User: How can a small helical binder cover a sheet of nonpolar side chains while accommodating the charges around its rim? My target is a DUF3168 domain-containing protein from Gammaproteobacteria, and my binder has 64 residues.

Target: MSSPRESLRAAVGACLQRISRAGGYQTDAGNSLTLEPGQVDEDATAVLTVLVAKQQRASESALTRTHRLTTLVIVAKVPAPLDTAQSQLDALVSDIELAMADQQFRYPHGIQFPQYVSMEPVKPEAGMSWIGALLTYQTHIPIT

Starting binder: MSSEEELIRRKREELERELEEYLEENADELDDEEGEEALFAFLDQLDDKLQIYILAVKFFSSDQ

Predicted starting complex, target first:
């Protein structure tokens, strides 16, 4: 039986793994998702991962004994070949938002449907080989 | 300084500017307990943003 944080990451991962052109999305980014960033080989460079950034006391008093308010971050990167990198990142962000907004996707019992918080692009200036984005969501998840 | 360290430094500077703007916009309210509680909540929010950004930069920089 997985811990609640692992169950959350796995469910969000499964949600994002639906991102494929065959599934009607703009990208195939779901094929390059990892939940263990240190385990990706060089040919299958991960472009998506899911992190639990913070857990804190539930925001509703009825939930404080059974749930934690959990902040998760979807980290997205694309290679920065010159002409299309921004368009590729924009499409990837849109695909993530579309996948995460699908109310038909079922999370494990007790996990609140994640709520969108923000998106922040990350563009290094030092000639790095990538550009990226951070998408932040919040959810209440059970302690057990 | 690596590119990773440069990104984190620039994010810290951005958040410091957000704090400065907050203090300027709310200067009159800092003298009471409600204002102090709001300031601490804002500082916690800024720290959360920084910590999330650091985690993300480590993912971008990790060799896969």
């Amino acid at each position: 039986m997985s811990s609640p944080r692992e169950s959350l990451r796995a469910a969000v991962g499964a949600c994002l793994q639906r991102i494929s052109r065959a599934g009607g999305y703009q990208t195939d980014a779901g094929n390059s998702l990892t939940l263990e960033p240190g385990q990706v080989d060089e040919d299958a460079t991960a472009v998506l991962t899911v992190l639990v950034a913070k857990q804190q006391r539930a925001s509703e008093s009825a939930l404080t004994r059974t749930h934690r308010l959990t902040t998760l971050v979807i980290v997205a990167k694309v290679p920065a070949p010159l002409d299309t990198a921004q368009s590729q990142l924009d499409a990837l962000v849109s695909d993530i938002e579309l996948a995460m907004a699908d109310q038909q996707f079922r999370y494990p019992h007790g996990i609140q449907f994640p709520q969108y918080v923000s998106m922040e692009p990350v563009k290094p200036e030092a000639g790095m080989s990538w550009i990226g984005a951070l998408l932040t969501y919040q959810t209440h998840i059970p302690i057990t | 300084m690596s590119s990773e360290e440069e990104l984190i430094r620039r994010k810290r500077e951005e958040l410091e500017r957000e704090l400065e703007e907050y203090l300027e916009e709310n200067a009159d309210e800092l003298d009471d307990e409600e204002g102090e509680e709001a300031l601490f909540a804002f500082l916690d929010q800024l720290d959360d943003k920084l910590q999330i950004y650091i985690l993300a930069v480590k993912f971008f920089s990790s060799d896969q």

Reply: All structures and outcomes here are computed, with nothing measured in a lab. The binder's second helix lays I52, A56, F59 and F60 across the target's strands, around V73, V75 and L134. Its first helix rests L7 on the target's P124 and W130, and pairs R10 and K11 with the target's E125 and E120.

User: Before I order S62W, does it hurt binding?

Reply: No, it is predicted to be essentially neutral. S62, on the second helix, only grazes the target's P37, whereas tryptophan reaches target residues including V40, V47, P79 and W130. But the pose shifts, and both binder phenylalanines leave the target's V75, which may cancel the gain. The starting binder remains the working design.

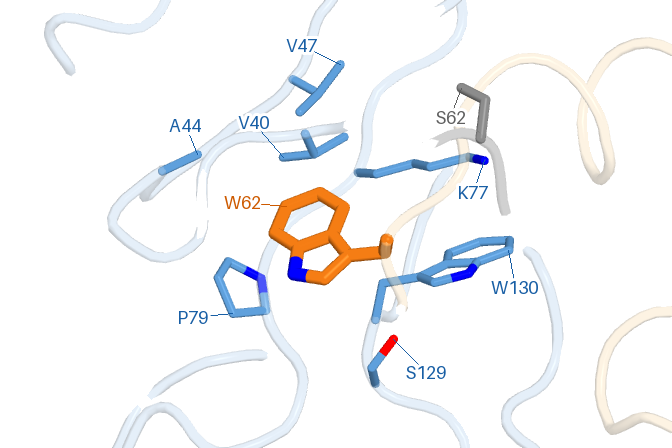
S62W near the target's V40, V47, P79 and W130, with the old binder laid onto the new pose, the old side chain gray, the new one orange and target residues blue. Only one of the repeated predictions is pictured each time, with dashes for its possible hydrogen bonds; a bond that most other predictions lack is treated as absent in the text.

User: Is Y53F/L55H an improvement on the working design?

Reply: No, the two are predicted to be roughly equal. Without its hydroxyl, the ring at 53 trades the target's E120 and V122 for L134, while histidine meets the target's L51 as leucine does. The pair seems tolerated but is not kept.

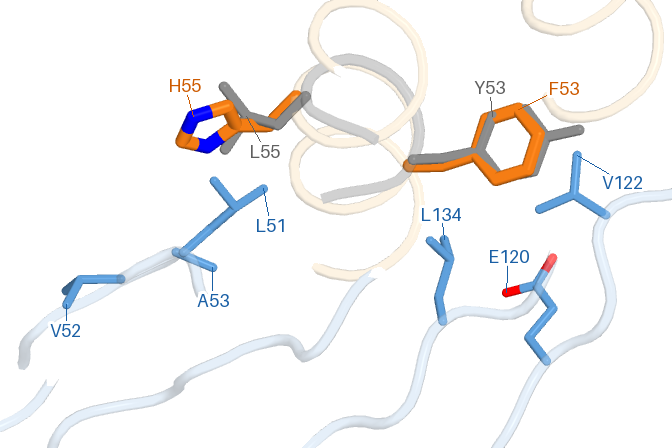
Y53F/L55H beside the target's L51, E120, V122 and L134.

User: Describe the change in affinity from K11Y/F60K.

Reply: Predicted affinity falls, and no reliable pose emerges. K11Y removes the salt bridge to the target's E120, and F60K puts a charge into the largely nonpolar pocket around the target's V75, W130 and L134. Either could be responsible.

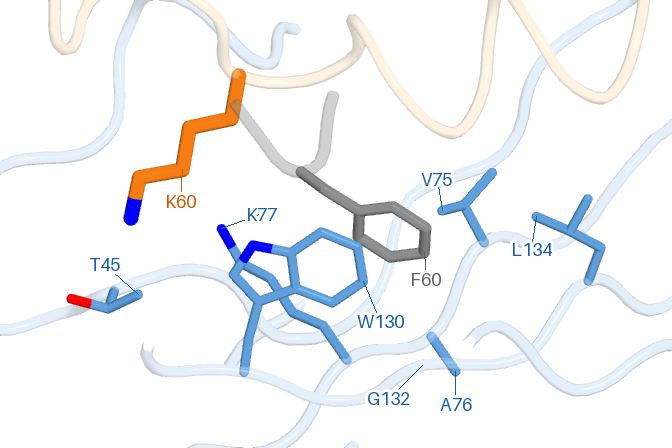
F60K by the target's V75, K77, W130 and L134, with the variant laid onto the earlier pose.

User: Say whether K11N hurts or helps.

Reply: It hurts predicted binding, leaving the binder's placement uncertain. Asparagine is shorter than lysine and uncharged, so it cannot form the salt bridge with the target's E120. That pairing appears to matter in its own right.

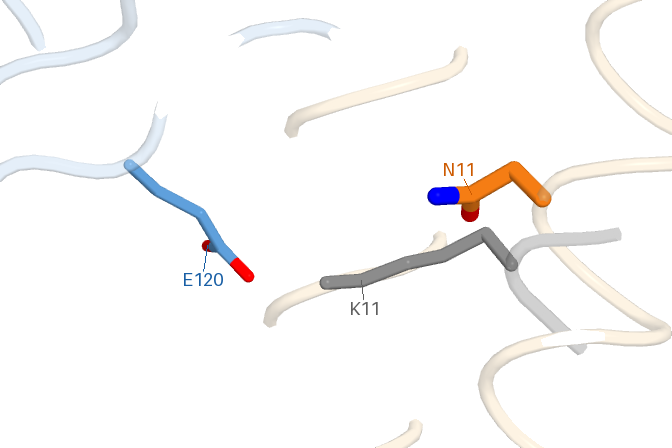
K11N and the target's E120.

User: Would ordering F59D cost me binding?

Reply: Yes, binding is expected to suffer. The binder's F59 lies against the target's P37, T49, V75 and K77, and with aspartate there is no convincing pose. Any attraction to that lysine probably cannot repay losing the ring and burying a charge.

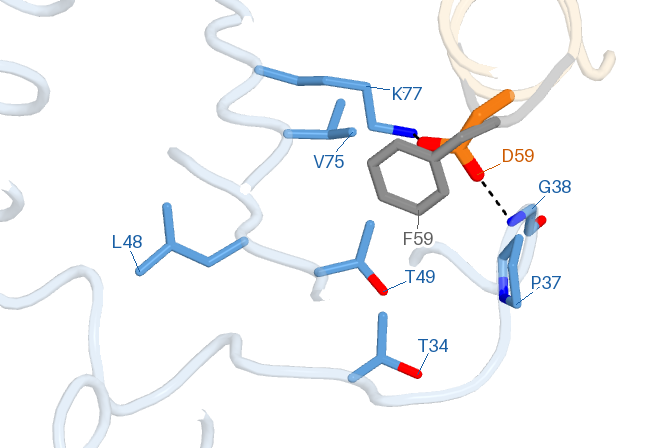
F59D among the target's P37, T49, V75 and K77.

User: Does L7V improve on the working design?

Reply: No, it comes out about level in the predictions. The shorter valine leaves the target's P124 and W130 for E125 and M128, and the binder's S3 gains a hydrogen bond to the backbone of target A126. This loop seems to offer alternative contacts. L7 stays.

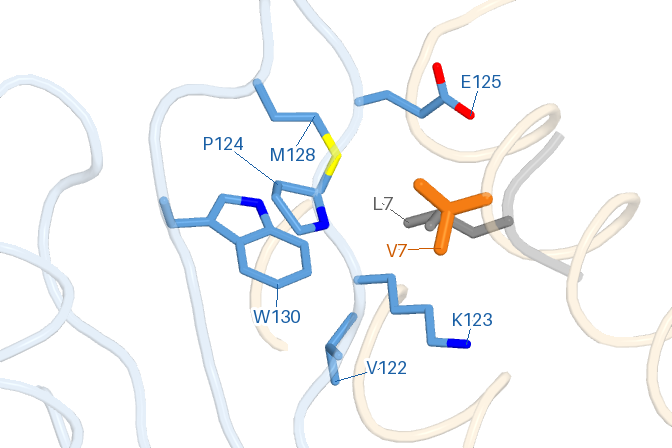
L7V beside the target's P124, E125, M128 and W130.

User: What happens to affinity with Y53W/F59N?

Reply: Predicted affinity drops, with no dependable pose. Tryptophan adds bulk beside the target's E120 and V122, while asparagine replaces the ring on the target's V75 with a small polar group. Given F59D, I suspect position 59, but the edits are not separated.

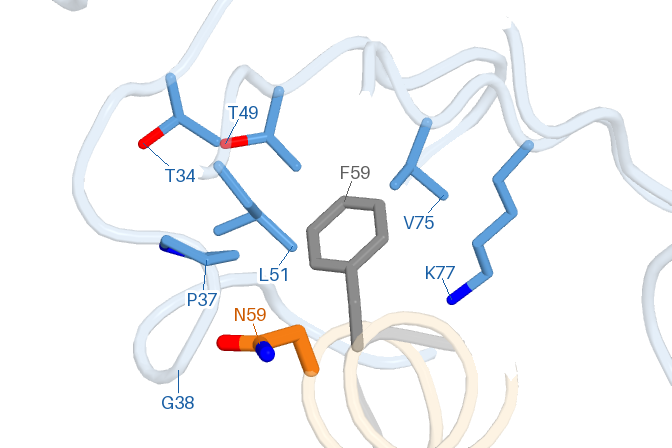
F59N near the target's P37, T49, V75 and K77.

User: Does L7F/F60E help or hurt?

Reply: It hurts in the model, which cannot place the binder with confidence. Phenylalanine may crowd the target's P124 and W130, and glutamate brings a charge to the greasy surface F60 covers. Neither can be blamed alone.

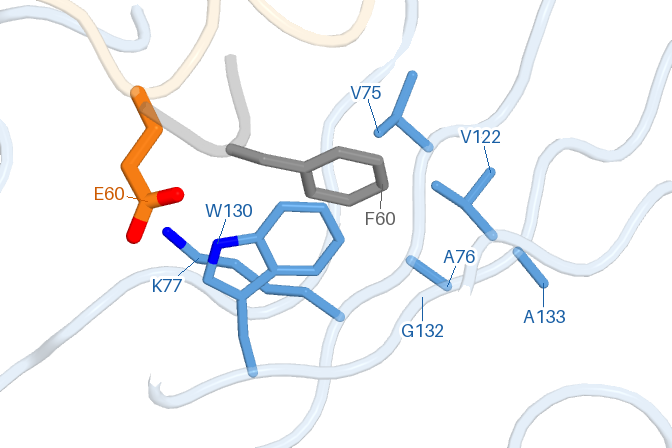
F60E by the target's V75, K77, V122 and W130, with the variant laid onto the earlier pose.

User: If I order L7V/Q64F, does binding suffer?

Reply: No, the predicted effect is about neutral. Valine again meets the target's E125 and M128. The terminal Q64 brushes the target's V40, D41, E42 and K77, but phenylalanine there finds no lasting partner. The pose shifts, exchanging contacts without evident benefit, and neither edit is kept.

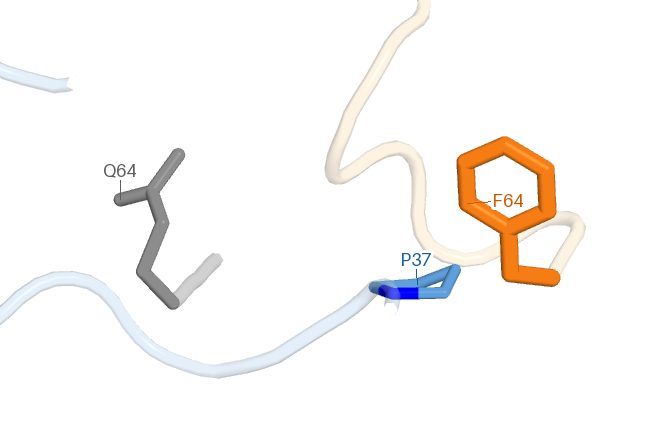
Q64F and the target's P37, with the old binder laid onto the new pose.

User: Is F59Q/F60Y a step forward?

Reply: No, it is a predicted step backward, without a trustworthy pose. Both phenylalanines touch the target's V75 and K77, and both replacements add polar groups. Burying those groups may be costly, though their separate effects are unknown.

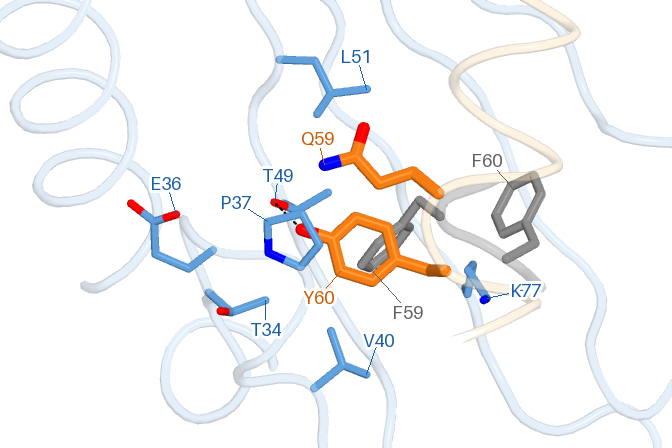
F59Q/F60Y near the target's P37, T49, L51 and K77.

User: How does affinity respond to F60M?

Reply: Predicted affinity rises. Methionine keeps the ring's contacts with the target's V75, K77, V122, W130 and G132, swaps L134 for A133, and gains a backbone hydrogen bond to W130. A flexible, nonpolar chain may fit this pocket better than a rigid ring. F60M enters the working design.

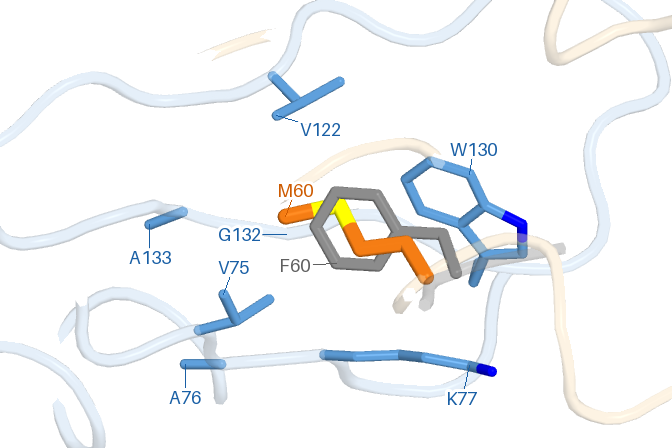
F60M among the target's V75, K77, V122, W130, G132 and A133.

User: Tell me whether K11E/L55I helps or hurts.

Reply: It hurts, by prediction. Glutamate turns the salt bridge with the target's E120 into a meeting of like charges, while position 55 only skims the target's L51 with either side chain. Together with K11N, that points to the lost lysine as the likelier cause.

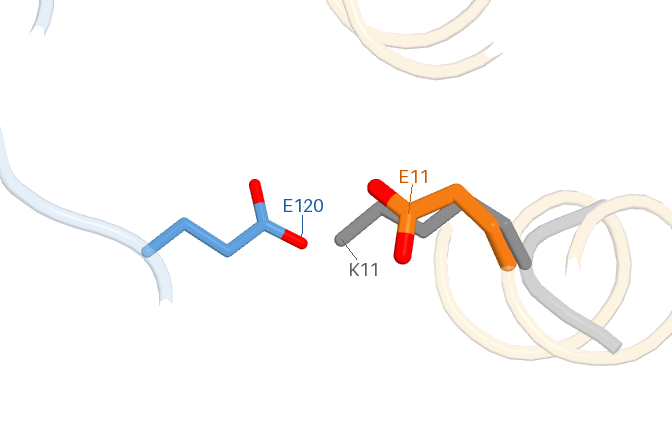
K11E and the target's E120.

User: Before L55Q/A56D goes on my order, does it damage binding?

Reply: Yes, predicted binding suffers badly, and no credible pose remains. L55 has little contact to lose, but A56 sits against the target's V75 and L134. Aspartate there would bury a larger, charged group, which is the more plausible culprit, though it is not tested alone.

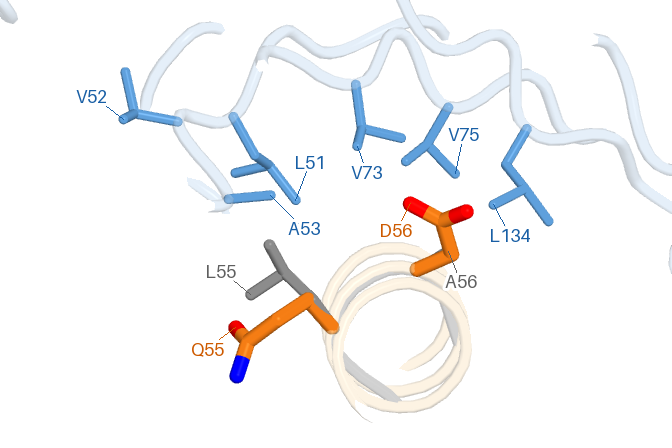
L55Q/A56D by the target's L51, V73, V75 and L134, with the variant laid onto the earlier pose.

User: Does D63S/Q64N beat the working design?

Reply: Yes, it is a predicted improvement. In the binder's tail, D63 gives up its contact with the target's V40 and its salt bridge to K77, and serine just brushes the target's A44. Position 64 has no steady partner either way. The binder's F59 and S62 now reach the target's D43, and V57 reaches W130. Shedding a charge may ease the approach to that acidic stretch, but credit belongs to the pair, and both are kept.

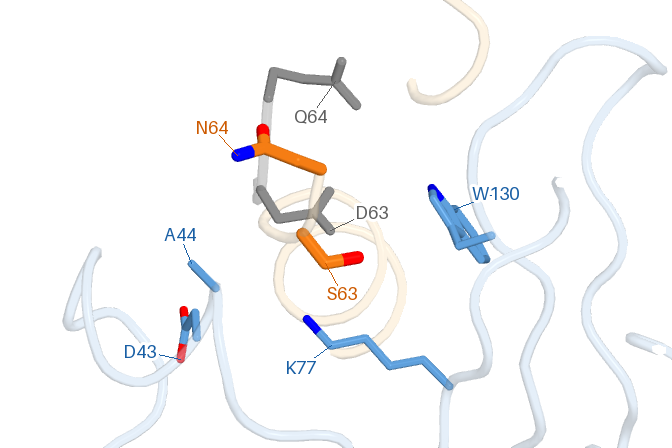
D63S/Q64N near the target's D43, A44, K77 and W130, with the old binder laid onto the new pose.

User: Describe what Q45D/D48A does to affinity.

Reply: Predicted affinity goes up. The salt bridge to the target's K54 moves one helical turn, from binder position 48 to 45, where glutamine hardly touches that lysine. A48 still rests against it. The new arrangement may suit both the lysine's charged tip and its nonpolar stem. Both edits join the working design.

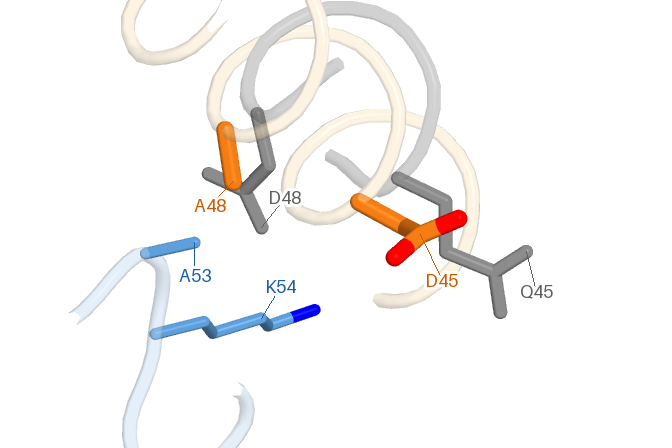
Q45D/D48A beside the target's A53 and K54.

User: Is A48M/F59Y helpful or harmful?

Reply: It is very harmful to predicted binding, and the pose becomes unreliable. Methionine adds bulk against the target's K54. F59 by now nestles among target residues including A46, V47, L48, T49 and V75, possibly leaving no room for a hydroxyl. Either edit could cause the loss.

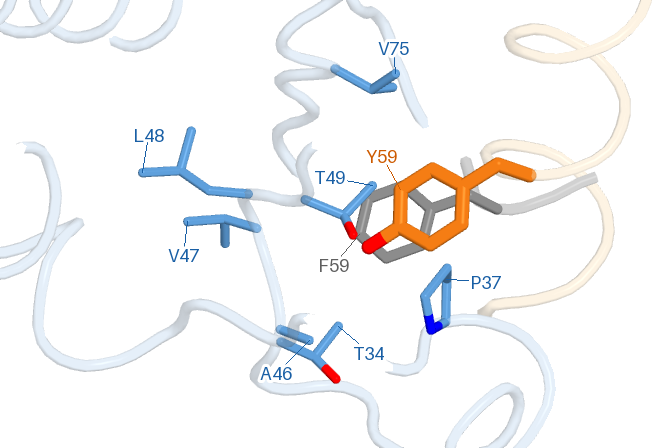
F59Y among the target's A46, V47, L48, T49 and V75.

User: Would I lose binding by ordering S63P?

Reply: No, predicted binding holds about steady. Like serine, proline only lightly touches the target's A44 and K77. The binder's S62 trades the target's D43 for a backbone hydrogen bond to K77, and F59 regains the target's P37, with no clear net gain. S63 stays.

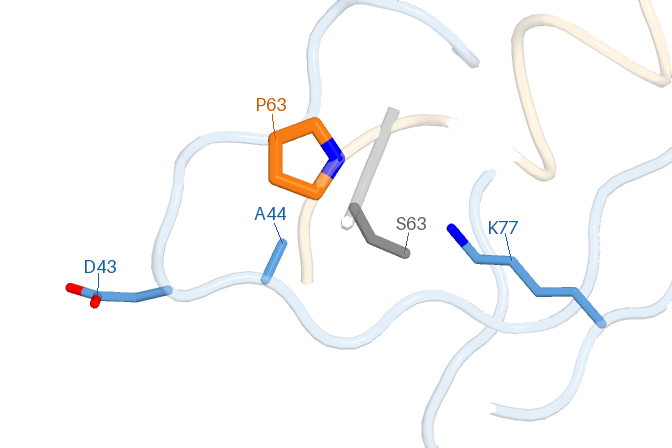
S63P near the target's D43, A44 and K77.

User: Which design comes out best, and what does this target want?

Reply: The best carries Q45D/D48A/F60M/D63S/Q64N. It is predicted to bind far better than the start, with a confidently modelled interface.

Final binder: MSSEEELIRRKREELERELEEYLEENADELDDEEGEEALFAFLDDLDAKLQIYILAVKFMSSSN

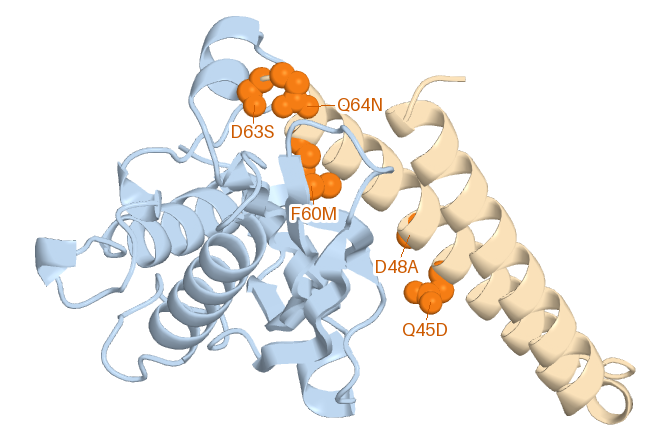
The final complex, with the target pale blue, the binder pale orange and the side chains that differ from the start as orange spheres.

The predictions favor a nonpolar face on the binder's second helix. I52 covers the target's L51, A53 and V73, and a small A56 fits against its V75 and L134. Phenylalanine suits position 59, beside the target's T49, V75 and K77, while methionine outperforms phenylalanine at 60, next to the target's V122 and W130.

At the rim, they favor complementary charges: the binder's K11 with the target's E120, R10 with E125, and D45, accompanied by A48, with K54. Of these, only K11 is tested alone. Binder position 7 accepts leucine or valine, and the tail does better with the uncharged S63/N64 pair.

They disfavor losing the lysine at 11 and introducing charged or polar groups at 56, 59 or 60, although most of that evidence comes from paired edits. Large aromatics at 62 or 64 bring no predicted gain in the variants tried.